The target is a thioesterase from a Dehalococcoidia bacterium.

Target sequence: MTARTEPTAGGNQETARRSDYSLVVRIATRWNDYDMLGHVNNVEYYRYFEIIVLTSLARAGLNWRQDSIIPFTVENHCCFRRPLMPVDTMDGCFRIARIGRSSATYELGLFMPNDETPSTYGYFIHVFVDRHTERPAEIPDAIRTSFDAHRTRRDRRDPESIGASALFPAAVHAP

Starting nanobody, numbered sequentially along the chain: EVQLVESGGGVVQPGGSLRLSCVASRITSGIGTMAWYRQTPGNQRDWLATILPLGSAYYADSVKGRFTVSRDNAKNTVYLQMNSLRPEDTALYYCRDNRHGYWGQGTLVTVSS

Predicted starting complex, target first:
């Protein structure tokens, strides 16, 4: 097991409720997402999380085709509480656990219709870089401002509460 | 649609080395950000390393200094050089296409004396 520190800025994600998230993205499921037994394949949960994050970034003003500073996913993690049952749509919930100079940690939850606790929860860590050099770059002001509105309450009170450096180990080298 | 195939796993003694490969096929625009994970029975997949399109790399603390990720974009291939292997490195190793969310089927690495 890696000795990395899990994000704790949003509290225990396992017990997080829908109201603990500040942004909701409706996710349409596809019938191809389910296996022969009617269960969502485990790898599809990462795709759902990516939809939430990319949608949230687009709402924050990211234009990945034109912007010179863009995020890359460095690390992600999914914890499965219970199987996703066949539904047409579900809610992808998003909150900011931490914003650093060039990195951000998102906490995510997948909620079945009418559920107040997530079926799946997890986190994504992004590093913002200059797209041409891949050197870390400061998160653009417009995105930072939008993300500040979606921070968890703990993060808003104490941005140092989870040892952010342990969550964002510096790149060991840039080639 | 994109297929990722890992290879290079096997049995090795502690302190030994292995190089894993991940070849992407059915791809039209080249590979983007790629990552390596590993999994032991009954556990979630653990992130190990990520490599960006131009070669910038990030590592989990547990493998820093022992593992090196690299890429050959002309071959749509990513490599994981694993040195100073330890018994706790025994796992099924997966590559992942972070842009599209696809996983390979995995290659087994066993470190035992």
């Amino acid at each position: 097991m890696t000795a990395r520190t899990e994000p704790t800025a949003g509290g225990n994600q396992e017990t997080a409720r829908r109201s603990d998230y500040s942004l909701v993205v409706r996710i349409a499921t596809r019938w191809n997402d389910y296996d022969m037994l009617g269960h969502v394949n485990n790898v599809e949960y990462y795709r759902y999380f990516e939809i939430i994050v990319l949608t949230s970034l687009a709402r924050a003003g990211l234009n990945w085709r034109q912007d010179s500073i863009i995020p890359f996913t460095v690390e992600n993690h999914c914890c499965f509480r219970r199987p996703l049952m066949p539904v047409d749509t579900m809610d992808g919930c998003f909150r900011i656990a931490r914003i650093g100079r060039s990195s951000a940690t998102y906490e995510l939850g997948l909620f079945m219709p009418n559920d107040e606790t997530p079926s799946t929860y997890g986190y994504f860590i992004h590093v913002f870089v200059d797209r041409h050099t891949e050197r870390p770059a400061e998160i653009p002001d417009a995105i930072r401002t939008s993300f500040d509105a979606h921070r968890t309450r703990r993060d808003r009170r104490d941005p140092e509460s989870i040892g952010a450096s342990a969550l964002f180990p510096a790149a060991v080298h840039a080639p | 649609e994109v297929q990722l195939v890992e290879s290079g796993g096997g049995v090795v003694q502690p302190g030994g080395s292995l190089r894993l490969s991940c070849v992407a096929s059915r791809i039209t625009s080249g590979i983007g950000t790629m990552a390596w994970y590993r999994q032991t029975p009954g556990n979630q997949r653990d992130w190990l390393a990520t490599i960006l399109p131009l070669g910038s790399a990030y590592y989990a603390d547990s493998v820093k200094g022992r593992f090196t990720v690299s890429r050959d974009n002309a071959k749509n291939t990513v490599y994981l050089q694993m040195n100073s292997l330890r018994p706790e490195d025994t796992a099924l190793y997966y590559c992942r296409d972070n842009r599209h969310g696809y996983w390979g089927q995995g290659t087994l690495v066993t470190v035992s004396s």

All structures and effects on affinity described here are computed predictions, and none has been confirmed by experiment.

## Trial 1: R96→V

R96→V, in CDR3, is expected to enhance affinity over the starting design. The arginine only grazes the target's Y46 and N76, and the valine makes no consistent contact at all. The nanobody settles differently, however, and its framework residue Y37 gains a hydrogen bond to the backbone of target N76. The benefit probably comes from removing a long, charged side chain that has no good partner. This variant becomes the reference.

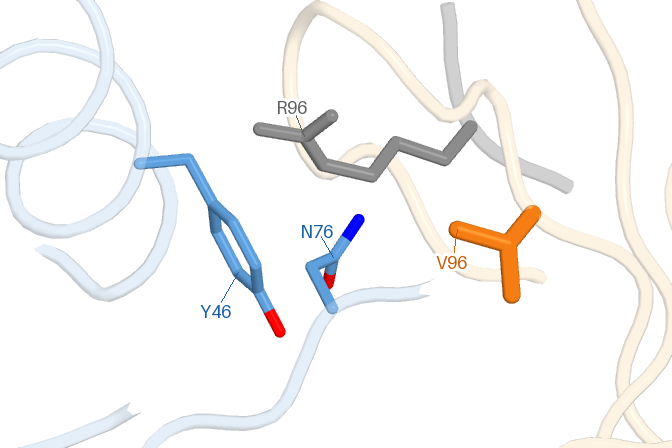
R96→V beside target Y46 and N76, with the old side chain in gray, the new one in orange and target residues in blue. Only one of the repeated predictions is pictured each time, with dashes for its possible hydrogen bonds; the text follows the consensus of the predictions, so the two can differ.

## Trial 2: S56→T

In CDR2, S56→T is expected to leave affinity about unchanged. The serine lies against target E134 and hydrogen-bonds to both its side chain and its backbone. With some repositioning, threonine keeps all of this except the bond to the target backbone. A small hydroxyl-bearing substitute seems to be tolerated, but it offers no advantage, and the reference keeps S56.

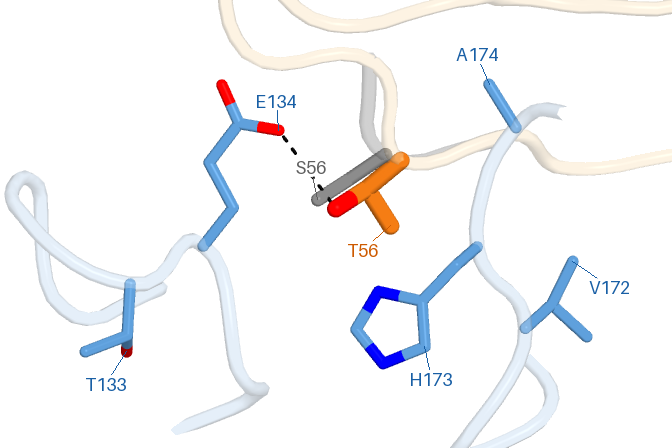
S56→T with target T133, E134 and V172 to A174.

## Trial 3: G101→S

The CDR3 mutation G101→S is expected to hurt. The glycine brushes target V43 and Y46, and the serine is just as loosely engaged, with V43 and E50. As the binder moves, its N98 loses a hydrogen bond to the backbone of target T73 and its Y102 leaves target V43. New framework contacts, from Y37 to target N76 and from Q44 to target F80, apparently do not compensate. CDR3 may need glycine's flexibility or lack of bulk here, and G101 stays.

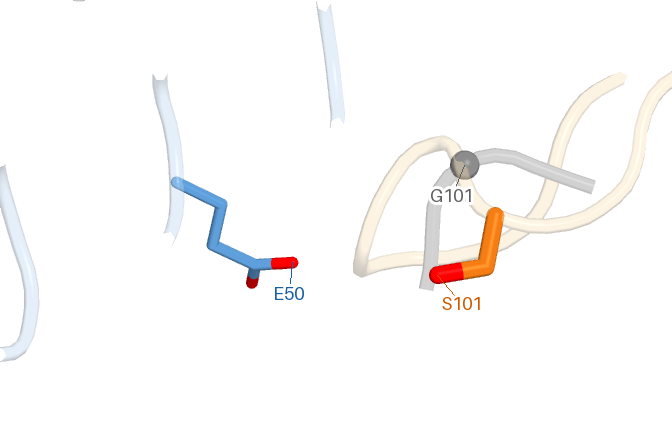
G101→S near target E50, with the old binder superposed on the new pose.

## Trial 4: L54→N

With L54→N in CDR2, affinity is expected to fall sharply. The leucine rests against target E134 while its backbone hydrogen-bonds to the same residue. The asparagine variant cannot be placed reliably on the target, so there are no new contacts to compare. One possibility is that a short, polar amide cannot replace leucine's aliphatic surface against the glutamate's methylene groups. The mutation is dropped.

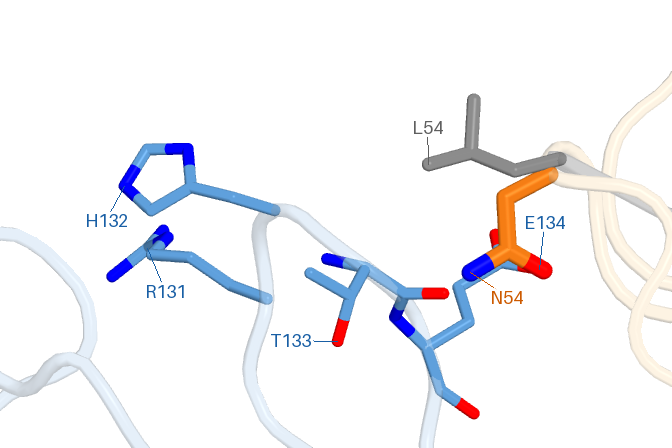
L54→N superposed on the earlier design's pose, beside target R131 to E134.

## Trial 5: L54→Y

L54→Y is also expected to reduce affinity greatly. Again the prediction settles on no dependable binding mode, leaving the fate of the leucine's contacts with target E134 unknown. Tyrosine has plenty of nonpolar surface, so that alone is evidently not enough. Its broad, rigid ring may fit poorly against this target loop. The reference retains L54.

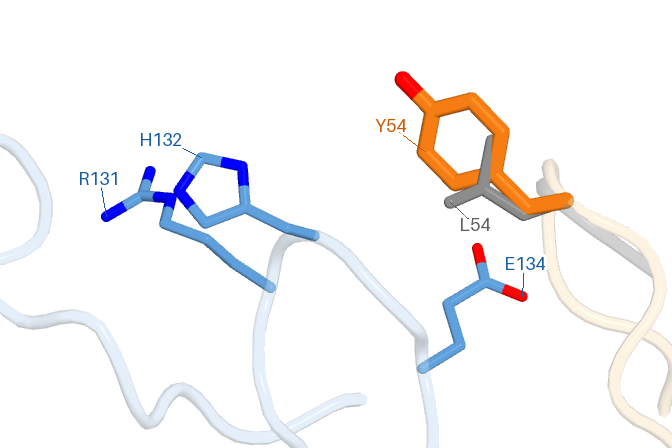
L54→Y superposed on the earlier design's pose, near target R131, H132 and E134.

## Trial 6: P53→I

Affinity is expected to drop with P53→I. This CDR2 proline sits against the ring of target F72. In the repositioned complex, isoleucine gives up that contact and forms a backbone hydrogen bond to target E134 instead. The exchange looks unfavorable, perhaps because proline both covers an aromatic surface and holds the loop in shape. P53 is kept.

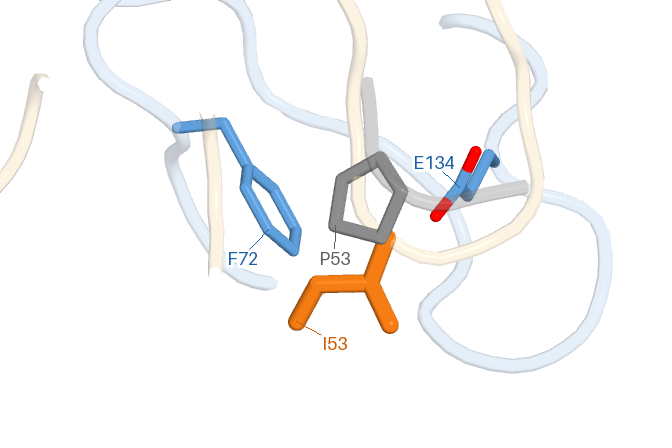
P53→I with target F72 and E134.

## Trial 7: L52→I

L52→I is expected to hurt badly. The leucine touches both F72 and E134 of the target, bridging a strand and a loop, whereas the isoleucine variant yields no trustworthy complex. Since the two side chains are isomers, shape is the likely issue: branching next to the backbone could crowd CDR2 or spoil its reach across the site. The reference is unchanged.

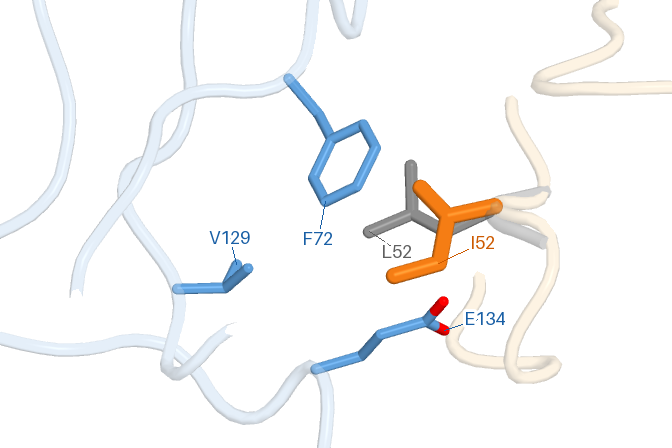
L52→I superposed on the earlier design's pose, among target F72, V129 and E134.

## Trial 8: Y58→F

The CDR2 mutation Y58→F is expected to help. The tyrosine lies on target V74 and V127, and after an adjustment of the pose the phenylalanine keeps both and also reaches target P136. This patch is nonpolar, and the tyrosine hydroxyl has no hydrogen-bond partner on the target. Removing it plausibly lets the ring nestle in without burying an unsatisfied polar group. The new reference carries F58 along with V96.

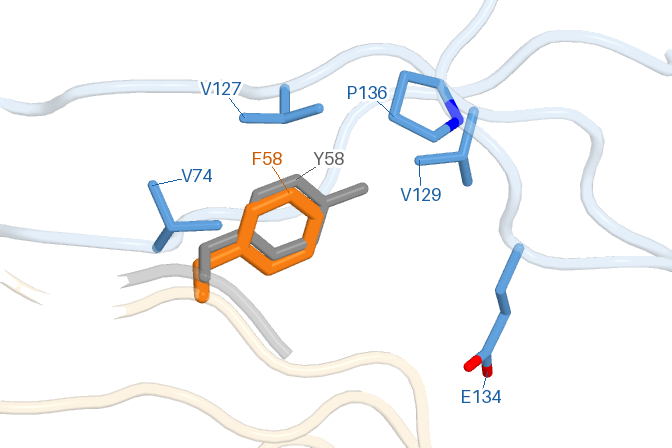
Y58→F with target V74, V127, V129, E134 and P136.

## Trial 9: S56→H

A large loss of affinity is expected from S56→H. Histidine keeps the hydrogen bond from its own backbone to target E134 but loses the serine's bond to that residue's backbone. Its ring extends along target R135 and P136, and binder W47 gains contact with target V74. Threonine loses the same bond at no evident cost, so the contacts explain little, and the ring's bulk is the likelier problem. S56 remains.

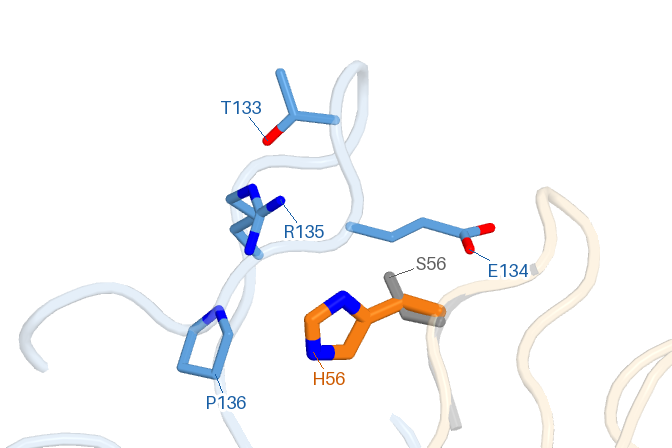
S56→H alongside target T133 to P136.

## Trial 10: T50→W

T50→W, in CDR2, is expected to reduce affinity severely. Like the threonine, the tryptophan touches target V74 and hydrogen-bonds to its backbone, and it also reaches target F168. But the binder shifts. In CDR3, N98 picks up contacts with target V74 and E75, and R99 with target T73. Meanwhile, framework Y37 loses its bond to the backbone of target N76, and Q44 lets go of target H77. The large indole seems to lever the framework off this strand, and the mutation is discarded.

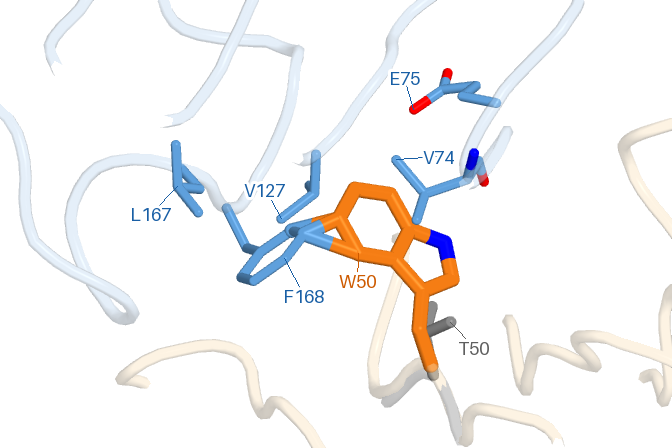
T50→W with target V74, E75, V127, L167 and F168, the old binder superposed on the new pose.

## Trial 11: S56→P

S56→P is expected to hurt. Proline still touches target E134 but makes none of the serine's hydrogen bonds, having neither a hydroxyl nor a backbone NH. The neighboring G55 also loses its backbone bond to E134 as the binder moves. Added contacts from binder P53 to E134 and from L54 to target T133 do not appear to make up for this, which suggests that the loop's backbone bonding matters. The reference keeps its serine.

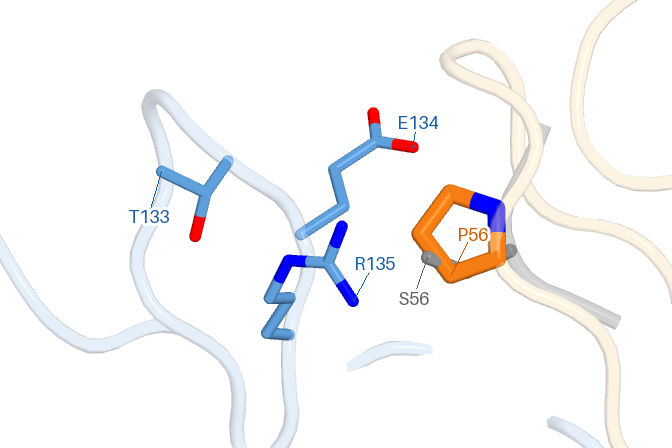
S56→P beside target T133, E134 and R135.

## Trial 12: V96→F

Back in CDR3, V96→F is expected to enhance affinity. Where valine has no lasting contact, phenylalanine lies against target Y46 and N76, with some movement of the binder. These are the residues the original arginine only skimmed. An uncharged aromatic ring probably fills the space between the target's helix and strand better than either predecessor. The variant with F58 and F96 is now the reference.

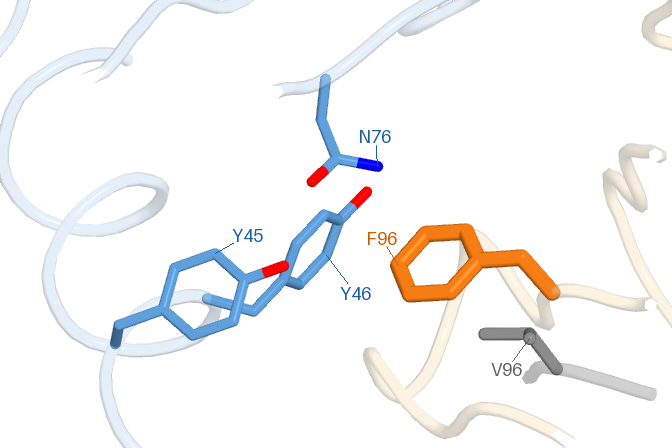
V96→F with target Y45, Y46 and N76.

## Trial 13: L52→F

For L52→F, the expected effect is reduced affinity. The ring keeps the leucine's contacts with target F72 and E134 and adds V74, while binder L54 gains target T133. In the altered pose, though, binder P53 comes off F72 and S56 no longer rests against E134. The larger residue seems to gain contact at its neighbors' expense. Taken with the isoleucine result, this points to a close fit for leucine, which is retained.

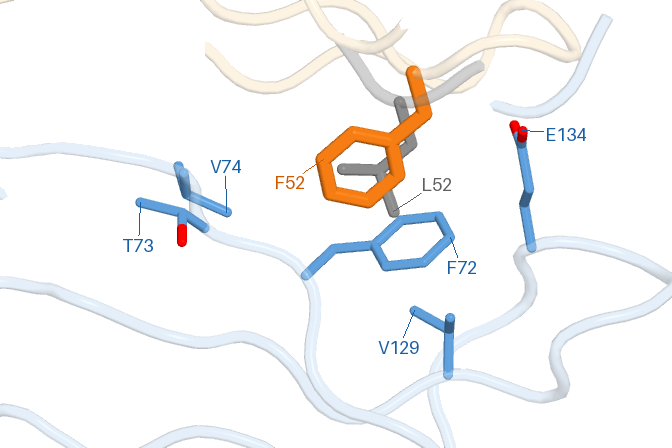
L52→F among target F72, T73, V74, V129 and E134.

## Trial 14: L54→K

L54→K is expected to make little difference. The binder moves, but lysine preserves both the backbone hydrogen bond and the side-chain contact with target E134, and adds a bond to the backbone of target H132. Unlike asparagine or tyrosine, it offers a flexible aliphatic stretch, which may be what it usefully shares with leucine. With no clear gain, L54 stays in the reference.

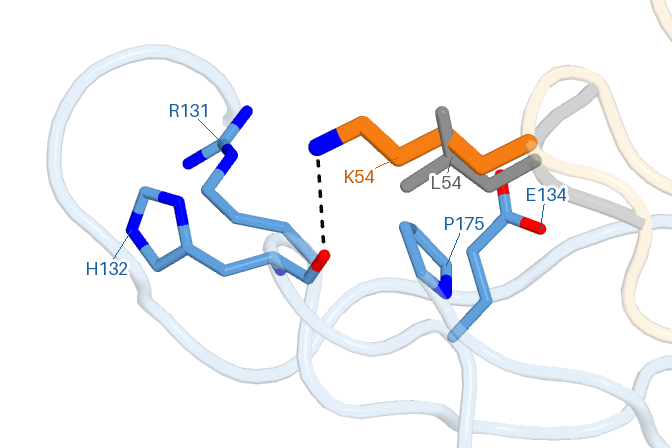
L54→K near target R131, H132, E134 and P175.

## Trial 15: S56→G

Affinity is expected to stay much the same with S56→G. Of the serine's interactions with target E134, only the hydrogen bond from the binder's backbone survives. The binder resettles, bringing its L52 against target V129 and its L54 against target H132. The hydroxyl therefore looks dispensable, or at least replaceable by these contacts, provided the backbone bond remains. The mutation is not adopted.

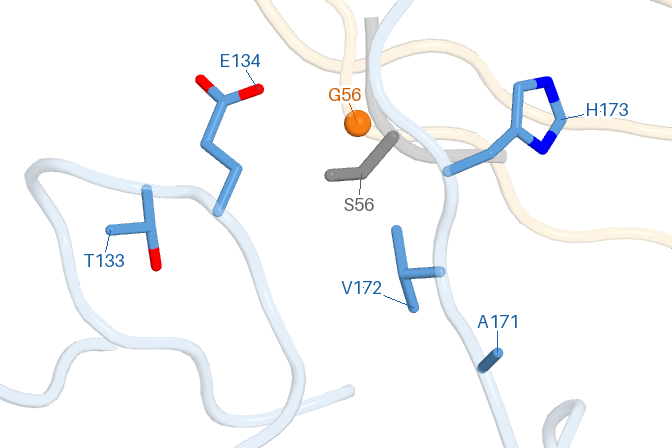
S56→G with target T133, E134 and A171 to H173.

## Trial 16: S56→F

S56→F is expected to cut affinity substantially. No credible arrangement of the complex emerges, so nothing can be said about what replaces the serine's bonds to target E134. The result matches that of histidine and suggests there is too little room for an aromatic ring at this position. The reference stands.

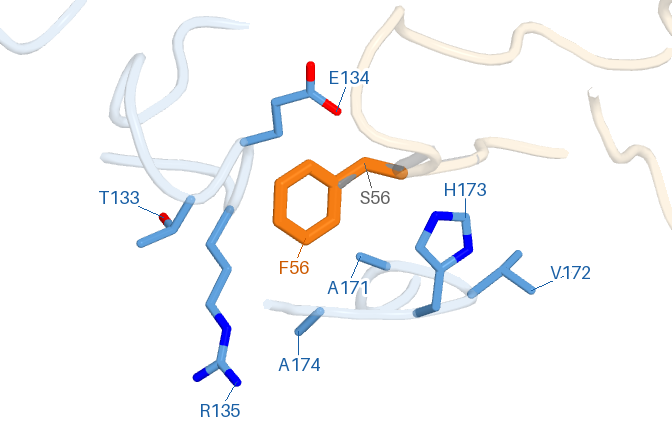
S56→F superposed on the earlier design's pose, near target T133 to R135 and A171 to A174.

## Trial 17: G101→L

G101→L is expected to hurt. Leucine makes real contact with target Y46 and R47, where glycine only brushes Y46. The binder is displaced, however: F96 loses its contact with Y46, and N98 its backbone hydrogen bond to that residue. As with serine, a side chain here seems to disturb more useful CDR3 interactions than it supplies, so glycine is kept.

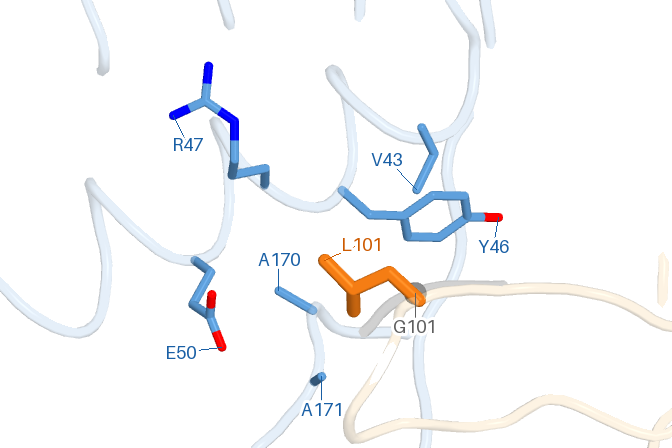
G101→L with target V43, Y46, R47, E50, A170 and A171.

## The final design and the target's preferences

The best design is the one from trial 12. It differs from the start by Y58→F + R96→F, the latter reached through valine, and is expected to have much higher affinity, with a confidently predicted interface.

Final sequence: EVQLVESGGGVVQPGGSLRLSCVASRITSGIGTMAWYRQTPGNQRDWLATILPLGSAFYADSVKGRFTVSRDNAKNTVYLQMNSLRPEDTALYYCFDNRHGYWGQGTLVTVSS

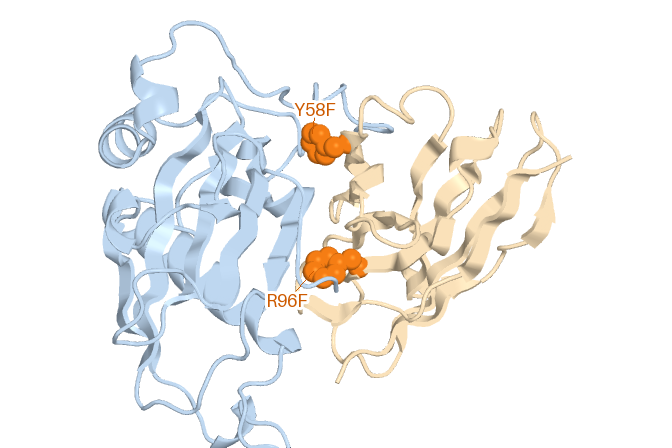
The whole final complex, with the target in pale blue, the binder in pale orange and the side chains that differ from the start as orange spheres.

The predictions favor a binder that hydrogen-bonds along the target strand from T73 to H77, here through N98, T50, W47, Y37 and Q44. They also favor nonpolar aromatic rings at two sites. Binder F58 covers target V74, V127, P136 and F168, where it does better than tyrosine, and binder F96 meets target Y46 and N76, where it improves on both arginine and valine.

Around target F72 and E134, the preference is for a closely fitted CDR2, with L52 and P53 against F72 and the backbone of residues 54 to 56 bonded to E134. Position 54 appears to need a flexible aliphatic side chain, leucine or lysine, rather than asparagine or tyrosine. Position 56 should be small and have a free backbone NH, as serine, threonine and glycine do.

The predictions argue against isoleucine or phenylalanine at 52, isoleucine at 53, aromatic rings or proline at 56, tryptophan at 50, and adding a side chain to G101. Extra bulk is favored where it fills an opening, but not where it displaces contacts the binder already makes.